The target is 50S ribosomal protein L9 from Buchnera aphidicola. The site lies mainly along a helical stretch that mixes charged, polar and hydrophobic side chains, with a nearby strand and loops at its edge.

Target sequence: MKIILLTKVKNLGNLGELVYVHSGYARNFLIPKGQAVLATKVNIDIVESKKIELTKKIANKFKKAQDRAYNIQLLEGKIIISSKSGEEGKLFGSVNARDIANKITSLGVTVNKNEIRLPNGVLRSLGTHIVKFNPHHEVSIDITINVIAES

The starting design, a 92-residue minibinder: SDEDEEDEEEFKKMSPLDKVEEAIKLFREILKLSAKIRKLKASEDADEEELEALIAKRDKLKAKRKRLYDVAFKLFDKLELGDDDDDDDKKQ

Predicted complex (target, then binder):
């Protein structure tokens, strides 16, 4: 039985793929659950139209994420945050994802705090730190944050 | 040249989705080249010929990526006959 997938089905395929399955599997499981439809010309045309629109939206989000990541890479360690520190370079507070996102945004690349990943948690010391900018699940770069003493 | 003509013919045959997938692959390569260039620039023993070759390669890939996206989005726009509003009306 030939069907077209309406969603990713593990070990079967992705949205818009045409697959052959046993008719029992299609009629009693995939179709009733809304995971596939019969591969008629009408259904193929509908799914293909939505696939084009979805692909365009995904591609645009991906391109925008890539462009932002590359622009941040061009900053090349110029992301400098001043913070009050005490003994041995320990900060009185901390530098979190919001602080980092706000600083990068002030440098000309708009960044939300939820796009910053802190693998070692918030920054609690002076010096050079490496954090991750992850604007898209397939786009990730390391960025260097320099924390200096506020004087 | 014959290679440029073959590349242009292959480019014209690529679907919009194929162009996007290629652009994604090129971005990953551009990031790798940028990292190599940065490391080589930081070295006092940098080979200027190697550095220039890496920069030229990266710039070529950046131009190819830009063209792939620009053409793919033009094609998506042409294929997007009507918007979501038309589809919603037909579903009623």
């Amino acid at each position: 039985m030939k069907i077209i997938l309406l969603t990713k089905v593990k070990n079967l395929g992705n949205l818009g793929e045409l697959v052959y399955v046993h008719s029992g599997y299609a009629r009693n499981f995939l179709i009733p659950k809304g995971q596939a439809v019969l591969a008629t010309k009408v259904n193929i045309d509908i799914v293909e139209s939505k696939k084009i629109e979805l692909t365009k939206k995904i591609a645009n989000k991906f391109k925008k994420a890539q462009d932002r990541a590359y622009n941040i890479q061009l900053l090349e360690g110029k992301i400098i945050i001043s913070s009050k520190s005490g003994e041995e370079g320990k900060l009185f507070g901390s530098v979190n994802a919001r602080d980092i996102a706000n600083k990068i945004t002030s440098l000309g690349v708009t960044v939300n705090k939820n796009e910053i990943r802190l693998p070692n948690g918030v920054l609690r010391s002076l010096g050079t730190h490496i954090v991750k900018f992850n604007p898209h699940h397939e786009v990730s770069i390391d960025i260097t944050i320099n924390v200096i003493a506020e004087s | 040249s014959d290679e440029d003509e073959e590349d242009e013919e292959e480019f014209k045959k690529m679907s919009p989705l194929d162009k996007v997938e290629e652009a994604i692959k090129l971005f990953r390569e551009i990031l790798k080249l940028s990292a190599k260039i940065r490391k080589l620039k930081a070295s006092e023993d940098a080979d200027e010929e190697e550095l220039e070759a890496l920069i030229a390669k990266r710039d070529k890939l950046k131009a190819k990526r830009k063209r792939l996206y620009d053409v793919a989005f033009k094609l998506f726009d042409k294929l997007e006959l009507g918007d979501d509003d038309d589809d919603d009306d037909k579903k009623q």

All structures and binding outcomes here come from computational prediction, not measurement. Each mutant is made from the best design so far, and every swap is in the binder.

Does R38K/D77E impair binding? Binder R38 rests against target E76, and binder D77 forms a salt bridge with target K56. Yes, predicted binding is impaired, and the starting design stays. The mutant cannot be placed reliably on the target. Both charges are preserved, so side-chain shape or reach may matter at one or both positions.

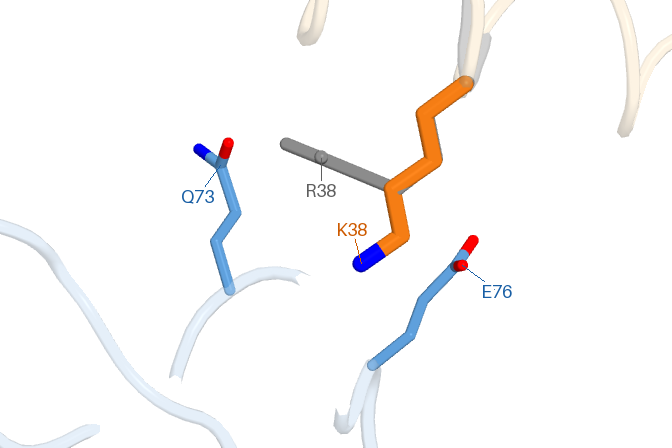
R38K, overlaid on the earlier pose, with the old side chain gray, the new one orange, and target Q73 and E76 blue. The close-ups each come from a single predicted structure, whose polar contacts are dashed; the discussion ignores those that don't recur across predictions.

How does R28E/L79F affect the favourability of binding? Binder R28 grazes target E138, while binder L79 leans on target I52. Predicted favourability is about the same, and neither swap is kept. E28 has no lasting target contact, and F79 still meets target I52, which seems to accept either hydrophobic partner.

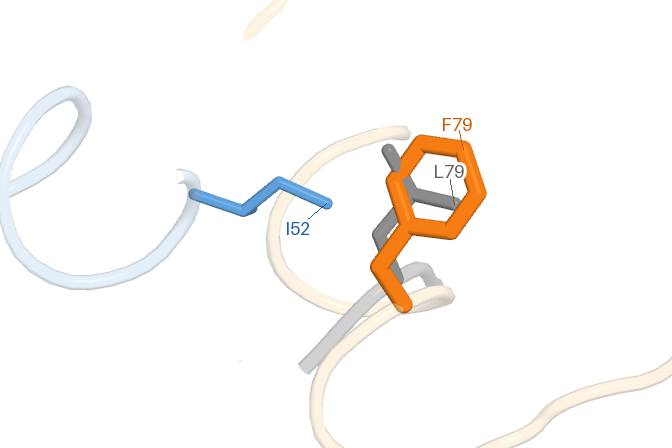
L79F beside target I52.

Would you expect R65L to destabilise the complex? Binder R65 hydrogen-bonds to target Q66 and forms a salt bridge with target D67. No, predicted stability stays about level, and the swap is set aside. Leucine only brushes Q66, but binder I24 and F27 gain packing, which may offset the lost polar contacts.

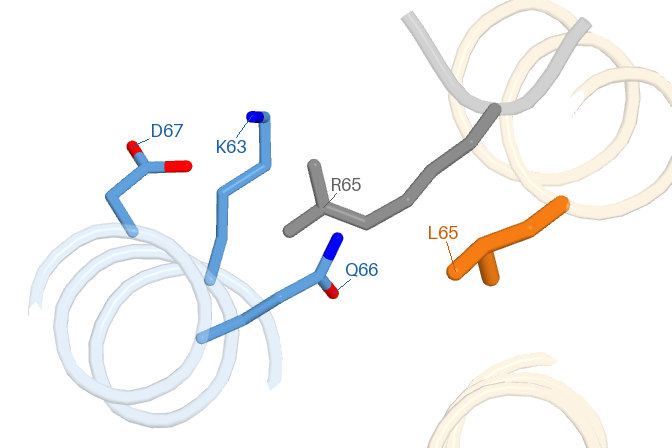
R65L with target K63, Q66 and D67.

Would E80P/D87Q help or hurt the interaction? Binder E80 pairs with target K56 but lies near the like-charged target E53; binder D87, in a loop, has no regular partner. It is predicted to hurt, and the mutant is dropped. Its placement is uncertain. Proline may disturb the binder's third helix, though its effect is not isolated.

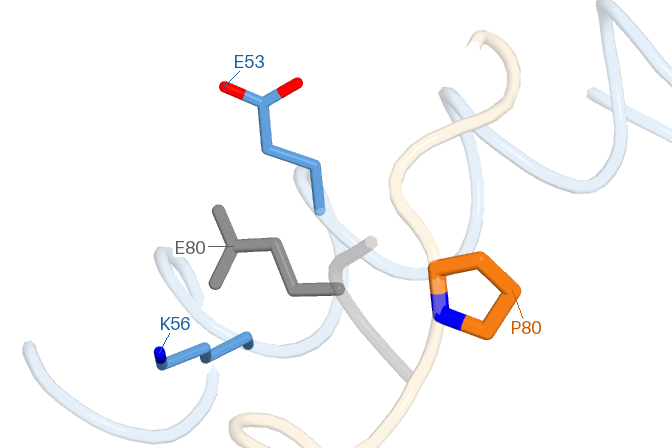
E80P, overlaid on the earlier pose, with target E53 and K56.

Does F27Y/D84K weaken binding? Binder F27 lies against target Q66, whereas binder D84 makes no consistent target contact. Yes, modelled binding is weaker, so both swaps are discarded. No dependable bound arrangement emerges. One possibility is that the added hydroxyl is costly to bury at position 27.

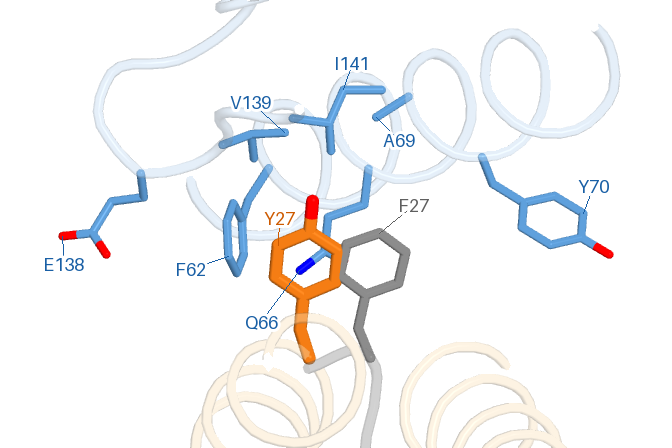
F27Y among target F62, Q66, A69, Y70 and I141.

What does F27Q/S34T do to the favourability of binding? It replaces that same ring beside target Q66, along with binder S34, which skims target Y70 and Q73. Computed favourability goes down, and the starting design remains. The new contacts are unclear. Both mutants that make position 27 more polar fare worse, suggesting a hydrophobic preference, although each carries a second swap.

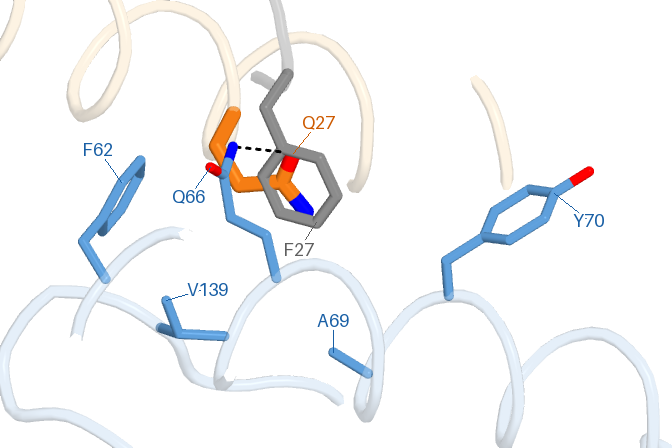
F27Q among target F62, Q66, A69, Y70 and V139.

Would you expect A42K/Y69F to destabilise the complex? Binder A42 has no stable target contact; binder Y69 lies along target K63 and hydrogen-bonds to target Q66. No, the complex is predicted to be stabilised, and this becomes the best design so far. F69 keeps the K63 contact without the hydrogen bond, K42 stays unengaged, and binder I24 gains a backbone hydrogen bond to Q66. Removing the hydroxyl may free Q66 for that partner, but neither swap is tested alone.

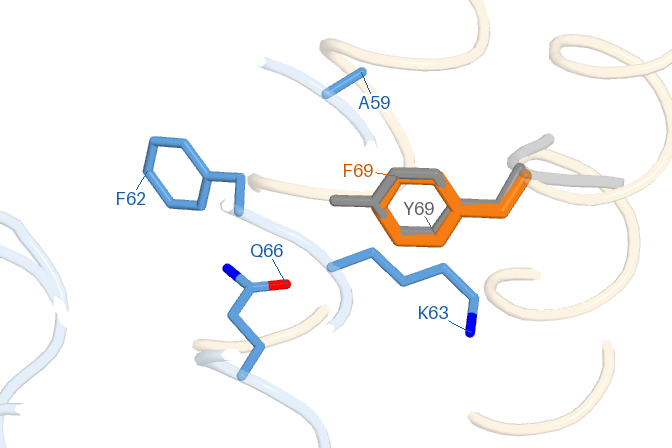
Y69F with target A59, F62, K63 and Q66.

Would F27K/F69E help or hurt? These binder rings sit against target Q66 and K63, respectively. It hurts greatly in the prediction, and both rings are retained. The mutant finds no convincing position on the target. Although glutamate might in principle pair with K63, trading both rings for charges probably sacrifices packing and makes the surface harder to bury.

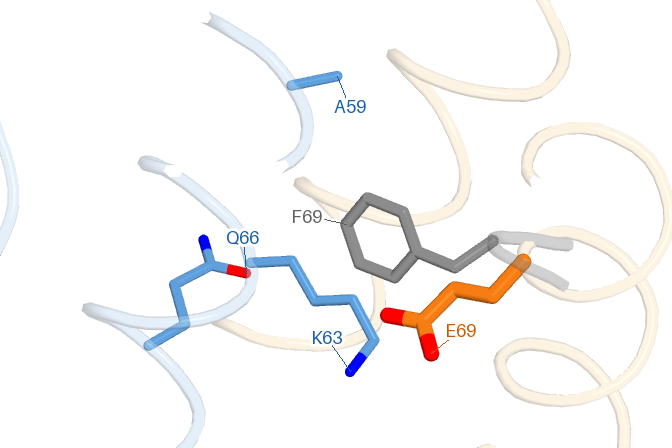
F69E, overlaid on the earlier pose, with target A59, K63 and Q66.

Does R65K impair binding? Binder R65 still bonds with target Q66 and D67. Yes, predicted binding is severely impaired, so arginine stays. Lysine's contacts cannot be assigned with confidence. Since leucine is tolerated here in the starting design, losing arginine's bonds is not a sufficient explanation, and the cause remains open.

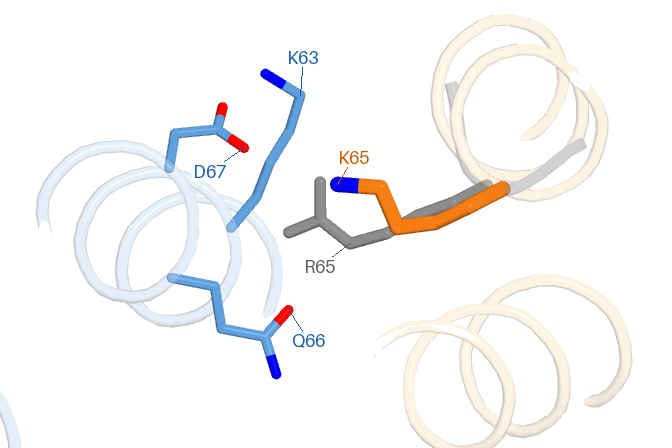
R65K, overlaid on the earlier pose, with target K63, Q66 and D67.

How is the favourability of binding affected by L17A? Binder L17 has only a glancing contact with target T55. Predicted favourability falls sharply, and the swap is dropped. The bound arrangement is uncertain, and so light a contact does not explain the loss. Leucine may instead support the binder's own fold.

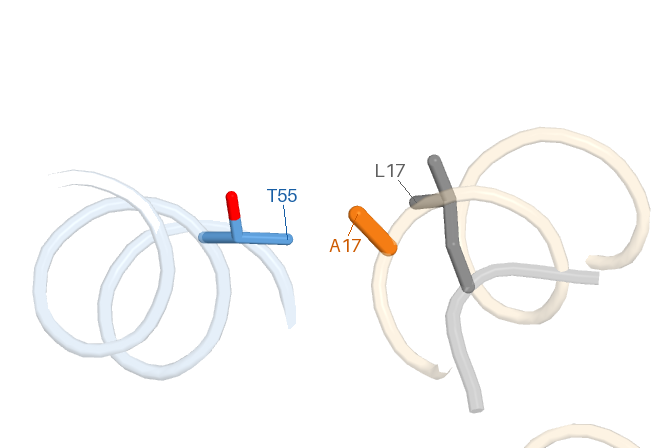
L17A near target T55.

Would you expect F69I, which replaces the binder ring lying along target K63, to destabilise the complex? Yes, the modelled complex is much less stable, and F69 stays. No trustworthy contacts emerge for isoleucine. Hydrophobicity alone seems insufficient: a flat ring, as in phenylalanine or tyrosine, may fit the lysine's carbon chain better than a short, branched group.

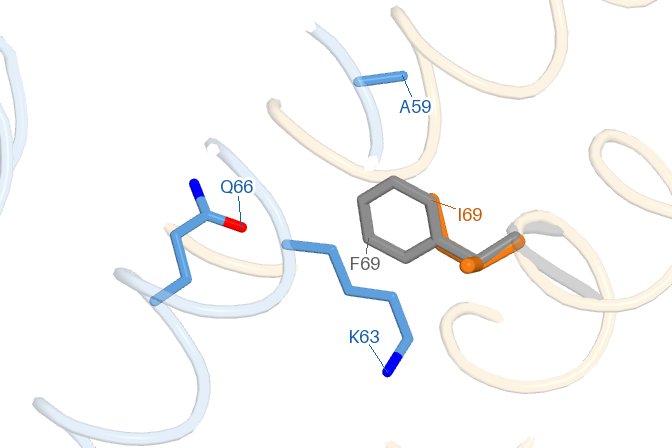
F69I, overlaid on the earlier pose, with target A59, K63 and Q66.

Would S34F help or hurt the interaction? Binder S34, in the second helix, only just reaches target Y70 and Q73. It is predicted to help greatly, and this mutant becomes the best design so far. F34 nestles against target Y70, Q73 and L74. Binder F27, L31 and R58 also gain packing against target A69, I141 and Y70, respectively, while binder R38 loses its packing against Q73. The ring probably fills space that serine leaves open, burying nonpolar surface.

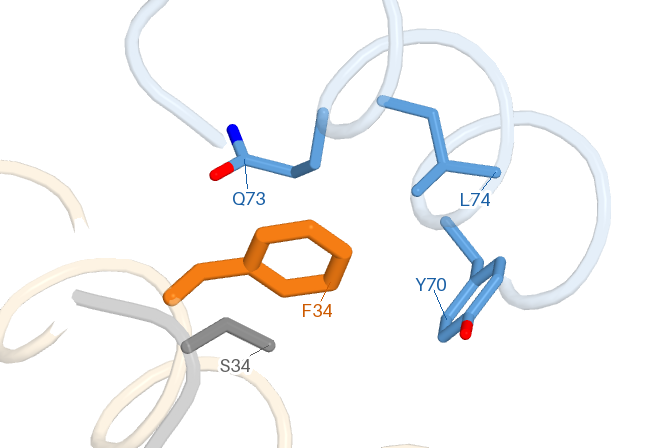
S34F with target Y70, Q73 and L74.

Does V20T/E80A impair binding? Binder V20 contacts target A59, and binder E80 sits by both the attractive target K56 and the repulsive target E53. No, predicted binding is left about intact, and the swaps are not carried forward. T20 still meets A59, while A80 just brushes target S49 and I52. Losing an attraction and a repulsion together may roughly cancel.

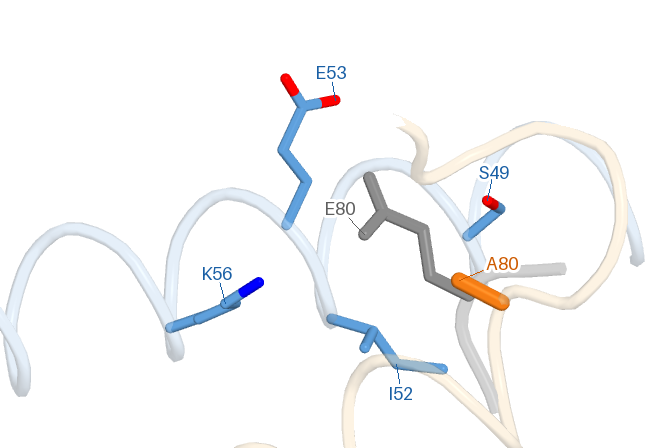
E80A with target S49, I52, E53 and K56.

How does I24G/K62A change the favourability of binding? Binder I24 touches target F62 and makes a backbone hydrogen bond to target Q66; binder K62 rests on target Y70. Computed favourability goes up, making this the best design so far. G24 scarcely reaches its old partners, and binder A62 still contacts Y70. Binder V20 now meets target F62, and binder F69 meets target Q66. Smaller side chains may let the helices settle more snugly, though the credit cannot be divided between the swaps.

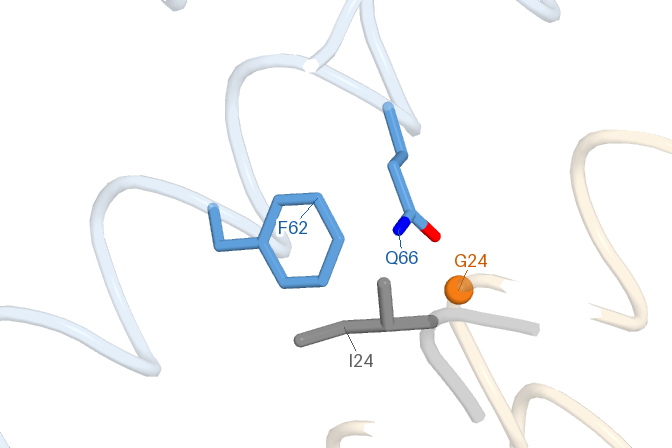
I24G with target F62 and Q66.

Would you expect L31M/R65Y to destabilise the complex? Binder L31 contacts target Q73 and I141, while binder R65 bonds with target Q66, D67 and the K63 backbone. No, predicted stability is much the same, and neither swap is kept. M31 adds a contact with target Y70, and Y65 hydrogen-bonds to Q66 and D67. These contacts may compensate for the lost salt bridge.

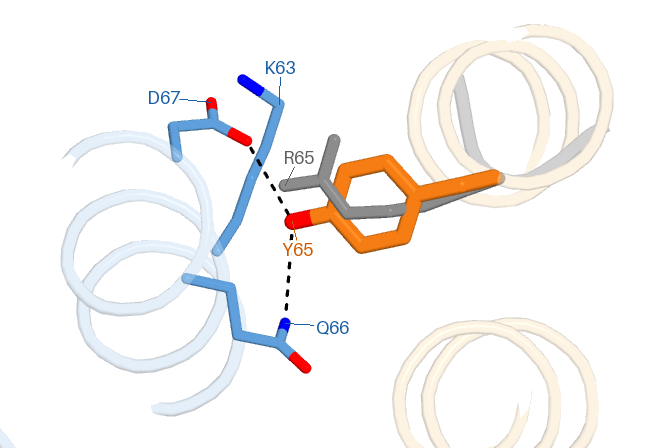
R65Y with target K63, Q66 and D67.

The best design overall carries I24G/S34F/A42K/K62A/Y69F. It is predicted to bind far better than the start, with a confidently modelled interface.

Final sequence: SDEDEEDEEEFKKMSPLDKVEEAGKLFREILKLFAKIRKLKKSEDADEEELEALIAKRDKLAAKRKRLFDVAFKLFDKLELGDDDDDDDKKQ

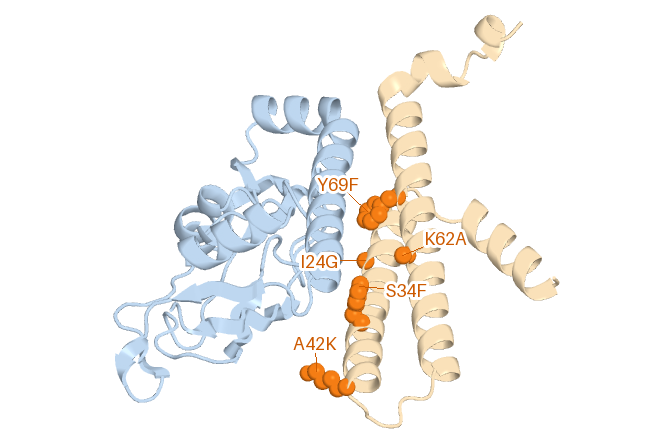
The final complex, with the target pale blue, the binder pale orange, and side chains that differ from the start as orange spheres.

The predictions favour a binder that lays a hydrophobic face, formed by two helices, along this site. On its second helix, F27, I30, L31 and F34 cover the region around target Y70, with phenylalanine at 34 the clearest single gain. On its third, F69 covers target K63 and Q66. Binder F73, F76 and L79 extend the packing towards target I52, although alternatives at 73 and 76 are untested. Small residues at binder 24 and 62 are favoured as a pair.

Around this face, the favoured design pairs binder R38 with target E76, binder R65 with target D67, and binder D77 and E80 with target K56, though the salt bridges from 65 and 80 appear dispensable. The predictions argue against lysine at binder 65, isoleucine at 69 and alanine at 17. With less certainty, because the swaps come in pairs, they also discourage polar or charged groups at 27, glutamate at 69, proline at 80, and R38K combined with D77E.